Biochemist: This site on the mitomycin resistance protein mixes greasy leucines, methionines and tryptophans with charged arginines and lysines. How does a 73-residue minibinder cover the first kind while leaving the second with partners or water?

The target sequence is: MLENITGNPGSLRGDGLHLARYPVLRARTLMNPAKVRRSCVRQLTDLPNVGPAVAGMLKMIDIHSPAQLAGRDPLQLYRDICDKSGKRQNPCLLDVMLSITRFMDGEEPQPWWAYTEERKQRFDRV

The starting binder is: QEFSEDEEEFFYRMIWPFKNDEELGREVLQILREDPKLARMMKRFLRKQKEEGHSNLFSKETVSKFLDVVEKL

Structure prediction before any mutation:
Amino acid sequence: MLENITGNPGSLRGDGLHLARYPVLRARTLMNPAKVRRSCVRQLTDLPNVGPAVAGMLKMIDIHSPAQLAGRDPLQLYRDICDKSGKRQNPCLLDVMLSITRFMDGEEPQPWWAYTEERKQRFDRV
Amino acid sequence: QEFSEDEEEFFYRMIWPFKNDEELGREVLQILREDPKLARMMKRFLRKQKEEGHSNLFSKETVSKFLDVVEKL
């Protein structure tokens, strides 16, 4: 007998929301997650995975241009944002910091979740 | 806290294509059309995200626009 694992609205323990049920959400190697051309990056929102919300958080910690991300430690960026906002941000924000610092260090753009497993392995808890 | 961090990640993965990958975004919308329980959870998540403002990976504008689309499914 197959249990319904899509999750009850009142009981959200993570058991009902499984990426295995939605393989299209797991397919990272064949996607171009952002149409980012390195030669066209001038402002924060031109970076992979960075929209107005993430750009605002970067500006909170005095990062106003992509060039300021080169060589930066993504964990420290995440911690600085959490400290400045006064709130623990979802760890996906660290995945975004990984994606943009690596992009500025020369890697091809990737969706932020390409870094999730590495983040969990390297930073067990954040 | 209505949603765990893992549940938030799941929904963030569904929102991301709406702005970043039109082909994948269409697949996400089809998933929601075919799974009304998931669509209801997504609407509740989006309403919560819109209310909270500053702490989202996505702007209020992006969340509101996606919520409008999901509500019409």
């Amino acid at each position: 007998m197959l249990e319904n694992i899509t999750g009850n609205p009142g009981s959200l323990r993570g058991d009902g929301l499984h990426l295995a049920r939605y393989p299209v959400l797991r397919a990272r190697t064949l996607m171009n997650p952002a149409k980012v051309r390195r030669s066209c990056v001038r402002q924060l929102t031109d970076l992979p995975n960075v929209g107005p919300a993430v750009a605002g958080m970067l500006k909170m910690i005095d990062i106003h241009s992509p060039a300021q991300l080169a060589g930066r430690d993504p964990l420290q960026l995440y911690r600085d944002i959490c400290d400045k906002s006064g709130k623990r941000q979802n760890p996906c924000l660290l995945d975004v910091m990984l994606s943009i610092t690596r992009f500025m260090d020369g890697e091809e753009p990737q969706p932020w979740w390409a870094y999730t497993e590495e983040r969990k392995q390297r930073f067990d808890r954040v | 806290q209505e949603f765990s961090e893992d549940e938030e990640e799941f929904f963030y993965r569904m929102i991301w294509p709406f702005k970043n990958d039109e082909e994948l975004g269409r697949e996400v919308l089809q998933i929601l059309r075919e799974d009304p329980k998931l669509a209801r959870m997504m609407k509740r998540f989006l309403r919560k995200q819109k209310e909270e403002g500053h702490s989202n990976l996505f702007s209020k504008e992006t969340v509101s626009k996606f919520l409008d689309v999901v509500e019409k499914l």

Structural biologist: All structures and binding effects here are computed, and none of these binders has been made or measured. At the start, the binder's first helix supplies most contacts, spanning target L17, Y22, N90 and W112. Each variant is compared with the baseline, the best design so far, and its changes carry forward only if it improves on that.

Biochemist: Is E5D/S59T likely to strengthen binding?

Structural biologist: Yes, likely, so it becomes the baseline. In the first helix, the shorter D5 keeps the salt bridge to target R88, the backbone hydrogen bond to N90 and the contact with P91. In a binder loop, T59 rests against target P52 and A53, which serine only grazes. Its extra methyl may help, but contacts also change elsewhere, and neither change is isolated.

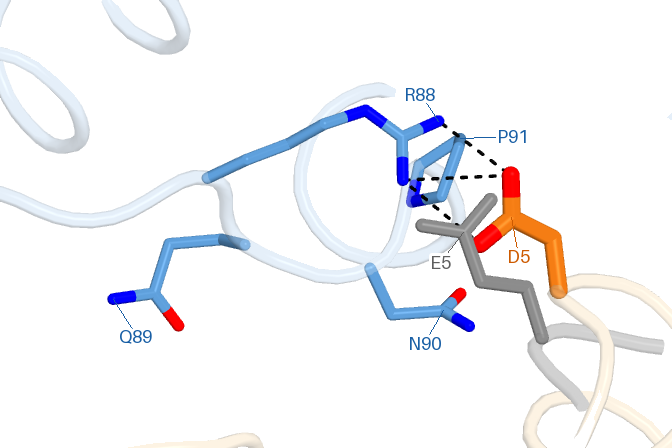
E5D, with the old side chain gray, the new one orange, and target R88, N90 and P91 blue. These views use one predicted model apiece and draw its polar contacts as dashes; a bond that most other predictions lack is treated as absent in the text.

Biochemist: What is the expected outcome of E9F/H54R?

Structural biologist: Binding is likely impaired, and the baseline stays. Binder E9 lies near the like-charged target D95, but it hydrogen-bonds to T116 and pairs with R119. Phenylalanine trades those polar links for packing on target I5, W112, W113 and T116, possibly a poor exchange. In the loop, R54 only skims target K87, which histidine leans on.

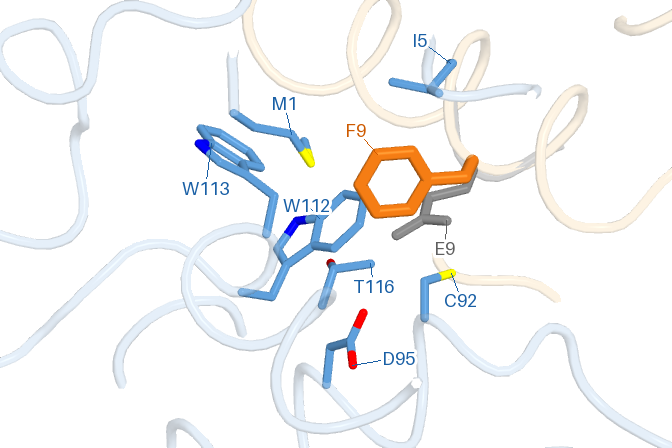
E9F among target I5, D95, W112, W113 and T116.

Biochemist: Does H54G/S55P loosen the binder's hold?

Structural biologist: No, the predicted hold becomes firmer, and both changes are kept. Binder S55 hardly reaches the target, whereas P55 nestles against target M57, M60 and S85, with backbone hydrogen bonds to K87 and Q89. G54 gives up most of histidine's contact with target K87, but binder G53 and N56 now hydrogen-bond to that lysine. A flexible glycine beside a rigid proline may let the loop turn to fit this surface.

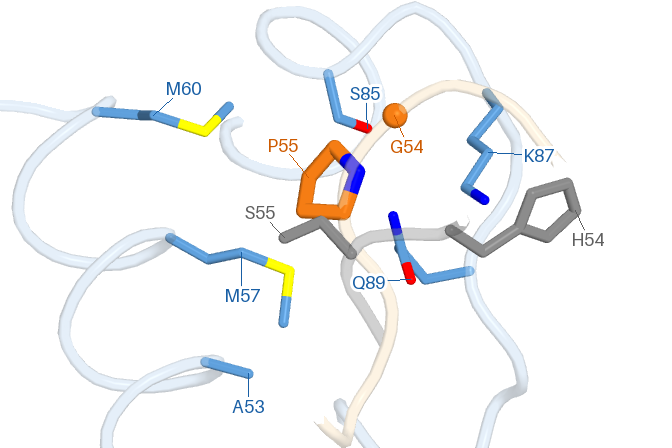
S55P and H54G with target M57, M60, S85, K87 and Q89.

Biochemist: True or false: L24K/E52D would boost affinity.

Structural biologist: False; predicted affinity falls sharply, and no reliable binding arrangement emerges. In the baseline, L24 of the second helix lies against target L25 and R28, and the loop's E52 pairs with target K87. Lysine might repel that arginine, and the shorter aspartate might miss its partner, but both explanations are conjecture.

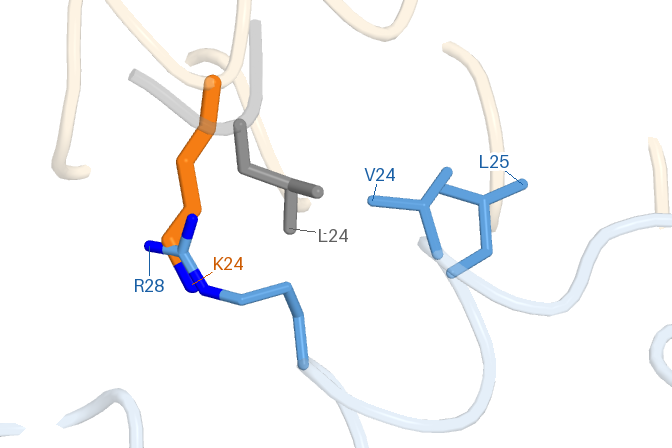
L24K laid onto the earlier design's pose, beside target V24, L25 and R28.

Biochemist: I only have budget for variants that improve binding. Does W16Y/P55H qualify?

Structural biologist: It doesn't; modelled binding goes down. Y16 still meets target W113, as tryptophan does. H55, however, loses proline's packing and backbone hydrogen bonds and merely brushes target A53, while binder E52 and N56 let go of target K87. The disturbed loop seems the likelier cause, despite some new contacts nearby.

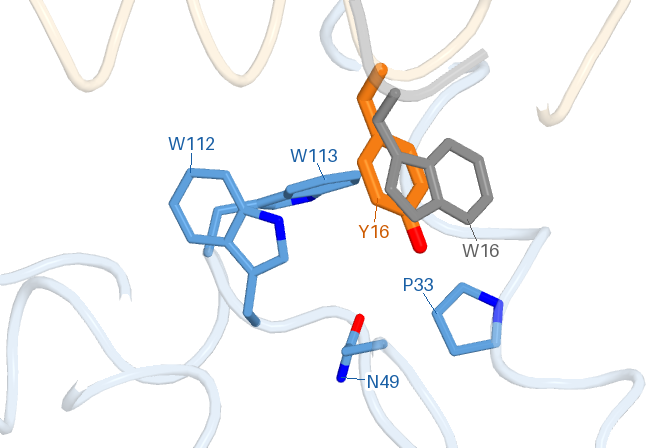
W16Y near target N49, W112 and W113.

Biochemist: Is E8K/L57G likely to tighten binding?

Structural biologist: No, it probably weakens it greatly, and the binder cannot be placed with confidence. Baseline E8 hydrogen-bonds to target N90, and the loop's L57 touches target C92. Reversing the first residue's charge and removing the second's side chain could undo both neighbouring contacts.

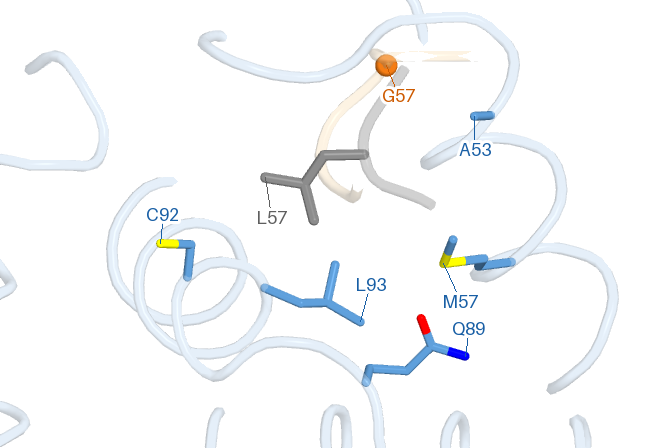
L57G with target M57, C92 and L93.

Biochemist: How should E8Y/R13V compare with the baseline?

Structural biologist: Binding is likely much impaired, with no trustworthy pose to inspect. The E8 bond to target N90 is again at stake. Binder R13 normally stretches along target L19, W112 and W113 and hydrogen-bonds to T29. Valine is presumably too short for that, and its branching suits a helix less well.

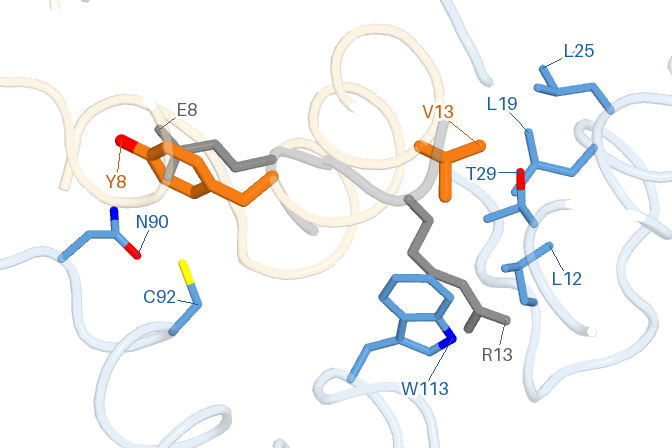
R13V and E8Y with target L19, T29, N90 and W113.

Biochemist: Does E7Q/T59S reduce the hold on the target?

Structural biologist: No, the predicted hold is about the same, so the baseline stands. Q7 lies on target L17 just as glutamate does, suggesting that this contact needs no charge. S59 loses threonine's packing on target P52 and A53 at no evident net cost, which cautions against crediting that methyl alone for the earlier gain.

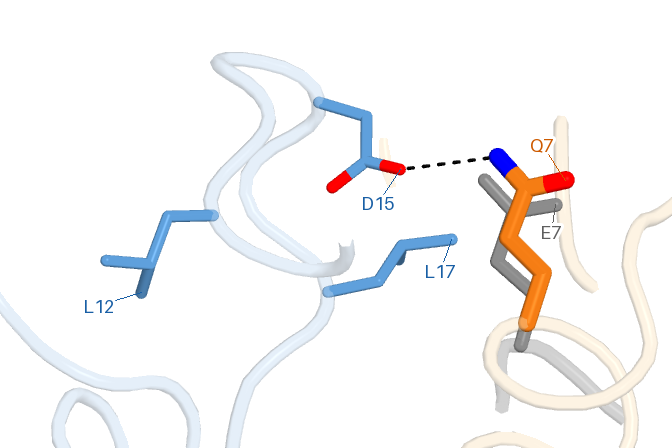
E7Q beside target L12, D15 and L17.

Biochemist: True or false: R13P/M14H would raise affinity.

Structural biologist: False; expected affinity drops steeply, and the pose is uncertain. The changes replace the arginine lying along target L19, W112 and W113 and the methionine touching target L25. Proline lacks the backbone hydrogen that helices use for bonding, so it may distort the first helix, while histidine is a more polar partner for leucine.

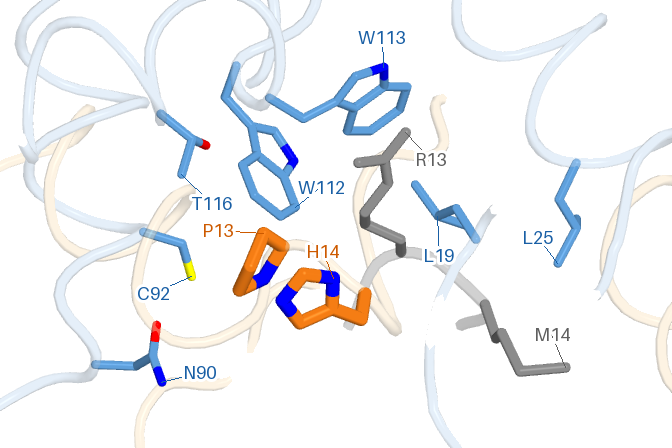
M14H and R13P laid onto the earlier design's pose, with target L19, L25, W112 and W113.

Biochemist: Does L24N/N56S earn a place in my budget?

Structural biologist: It doesn't; predicted binding is flat. N24 leaves target L25 and R28 and scarcely reaches M31, while S56 loses the hydrogen bond to target K87. Apparently neither the leucine packing nor that bond is essential.

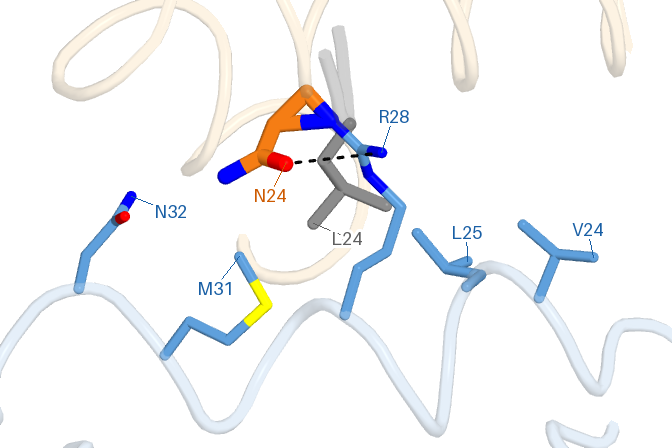
L24N near target L25, R28 and M31.

Biochemist: Is L24F/D68K likely to strengthen binding?

Structural biologist: Yes, likely, and this is the new baseline. Yet neither F24 nor K68, in the fourth helix, touches the target steadily. The binder shifts, so that its W16 leaves target W113, packs against V54 and hydrogen-bonds to the N49 backbone. Binder E9 also gains a salt bridge to target R119. The benefit may be indirect, and the contacts don't reveal which change produces it.

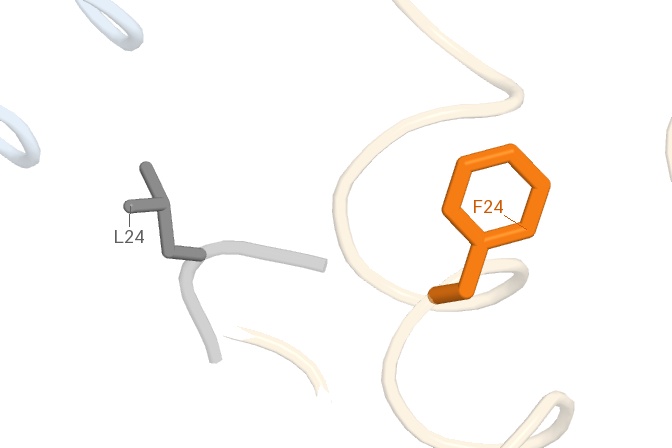
L24F, with the old binder laid onto the new pose and no target residue close enough to draw.

Biochemist: What outcome is expected for F11Y/E27D?

Structural biologist: Likely weaker binding. F11 in the first helix covers target L17, but tyrosine, with its added hydroxyl, finds no steady contact. D27 in the second helix keeps the salt bridge to target R28 and adds contact with V24. The binder also moves, pulling its W16 away from target N49, V54 and V96, which may outweigh the packing gained elsewhere.

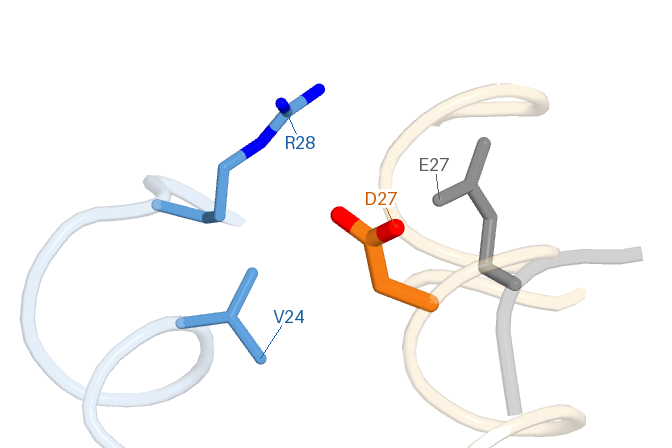
E27D beside target V24 and R28.

Biochemist: Does F10S/P17Y weaken the grip?

Structural biologist: No, the modelled grip is about level, and neither change is kept. Binder F10 spans target L12, L17, L19 and Y22, while serine retains only L19. Just past the first helix, Y17 exchanges proline's contact with target R28 for L25 and W113, and the pose shifts. One ring gained may offset another lost, so this doesn't show that F10 is dispensable.

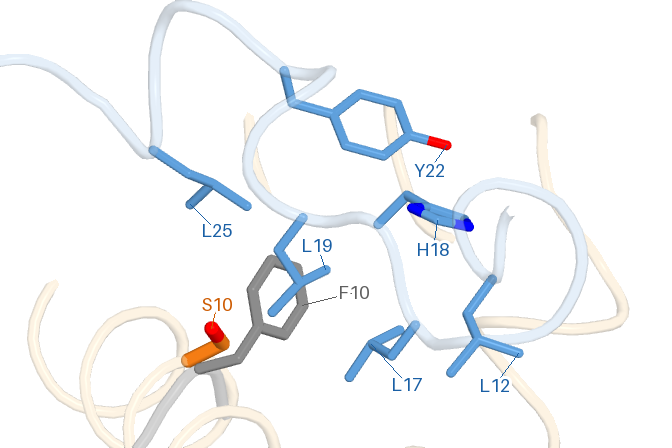
F10S among target L12, L17, L19 and Y22.

Biochemist: True or false: E7N/P55M would increase affinity.

Structural biologist: False; computed affinity is far lower. N7 still touches target L17. M55 keeps target M60 and the backbone bond to Q89, swapping S85 for M57. Those modest differences hardly explain so large a loss. Perhaps proline's rigidity matters, since the binder shifts and its W16 loses target N49, V54 and V96.

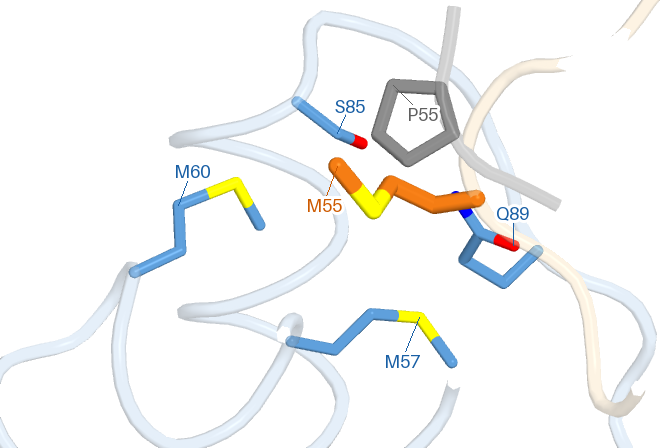
P55M with target M57, M60, S85 and Q89.

Biochemist: If I pay only for better binding, does R13Y/E52W qualify?

Structural biologist: It doesn't; predicted binding goes far down. Y13 keeps arginine's packing partners and even adds contacts and hydrogen bonds at target L25 and T29. But W52 can only lean on target K87, where glutamate forms a salt bridge, and in the shifted pose binder W16 again loses target N49, V54 and V96. Local gains may be costing the fit elsewhere.

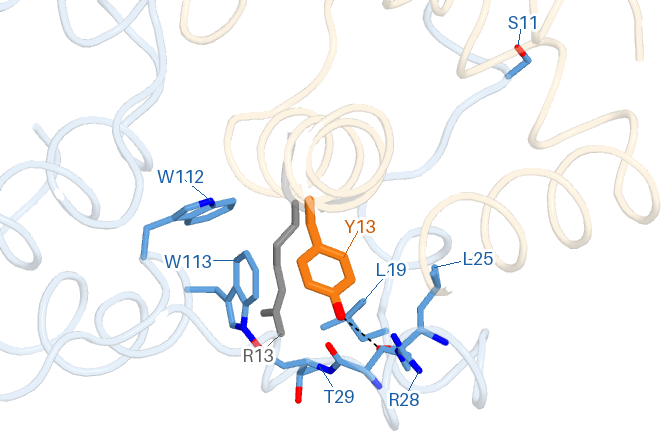
R13Y among target L19, L25, T29, W112 and W113.

Biochemist: Is E7D/Y12D likely to improve binding?

Structural biologist: No, it probably weakens it severely, leaving no dependable pose. Baseline E7 touches target L17, and binder Y12 covers target N90 and C92. Aspartate offers little surface for either job and is a poor helix former, so both packing and the first helix could suffer.

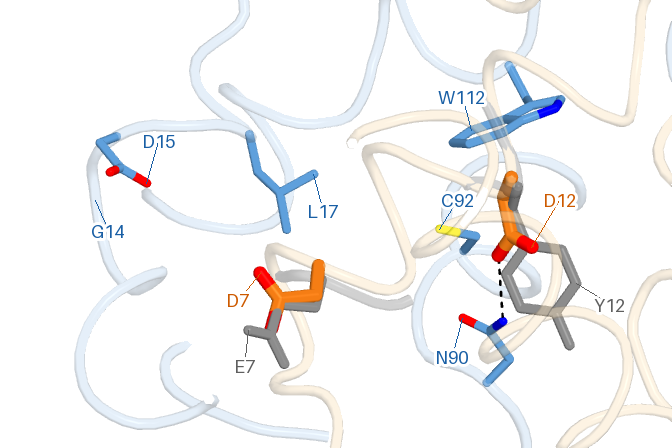
Y12D and E7D with target L17, N90 and C92.

Biochemist: How is W16S/F18W expected to fare?

Structural biologist: Binding is likely impaired. S16 hydrogen-bonds to target W112 and touches W113, but lacks tryptophan's reach to V54, V96 and the N49 backbone. In the adjoining binder loop, W18 loses phenylalanine's contact with target R28. Either loss could contribute.

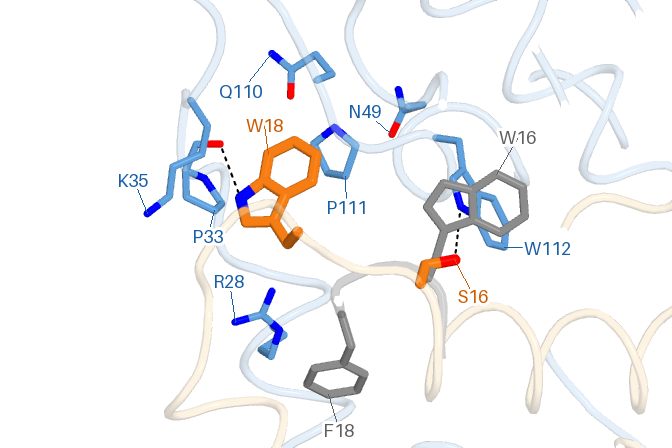
W16S and F18W with target R28, N49 and W112.

Biochemist: Which design comes out best overall?

Structural biologist: The one carrying E5D/L24F/H54G/S55P/S59T/D68K. It is predicted to bind far better than the start, with a confidently modelled interface.

Its sequence is: QEFSDDEEEFFYRMIWPFKNDEEFGREVLQILREDPKLARMMKRFLRKQKEEGGPNLFTKETVSKFLKVVEKL

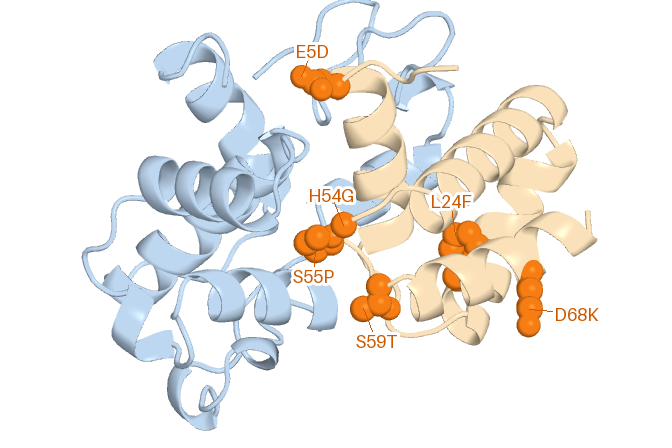
The final complex, with the target pale blue, the binder pale orange and side chains that differ from the start as orange spheres.

Biochemist: So what does this target want from a binder?

Structural biologist: The predictions favor an intact first helix with large side chains over the hydrophobic surface. Binder F10 and F11 cover the patch around target L17, Y12 covers target N90 and C92, and R13 lies along target W112 and W113. Binder W16 reaches target V54 and V96 while hydrogen-bonding to the N49 backbone. The loop does best with G54 and P55, which sits against target M60 and S85.

Around that packing, the favored design offers acids to polar partners: binder D5, E9, E27 and E52 pair with target R88, R119, R28 and K87 respectively, and binder E8 hydrogen-bonds to target N90. Glutamine at binder position 7, asparagine at 24 and serine at 56 or 59 appear tolerated.

The predictions argue against replacing binder E8, R13, W16 or P55, putting proline or aspartate in the middle of the first helix, trading salt-bridging acids for aromatic rings, or placing lysine beside target R28. Because the changes come in pairs, each of these single-position preferences remains an inference.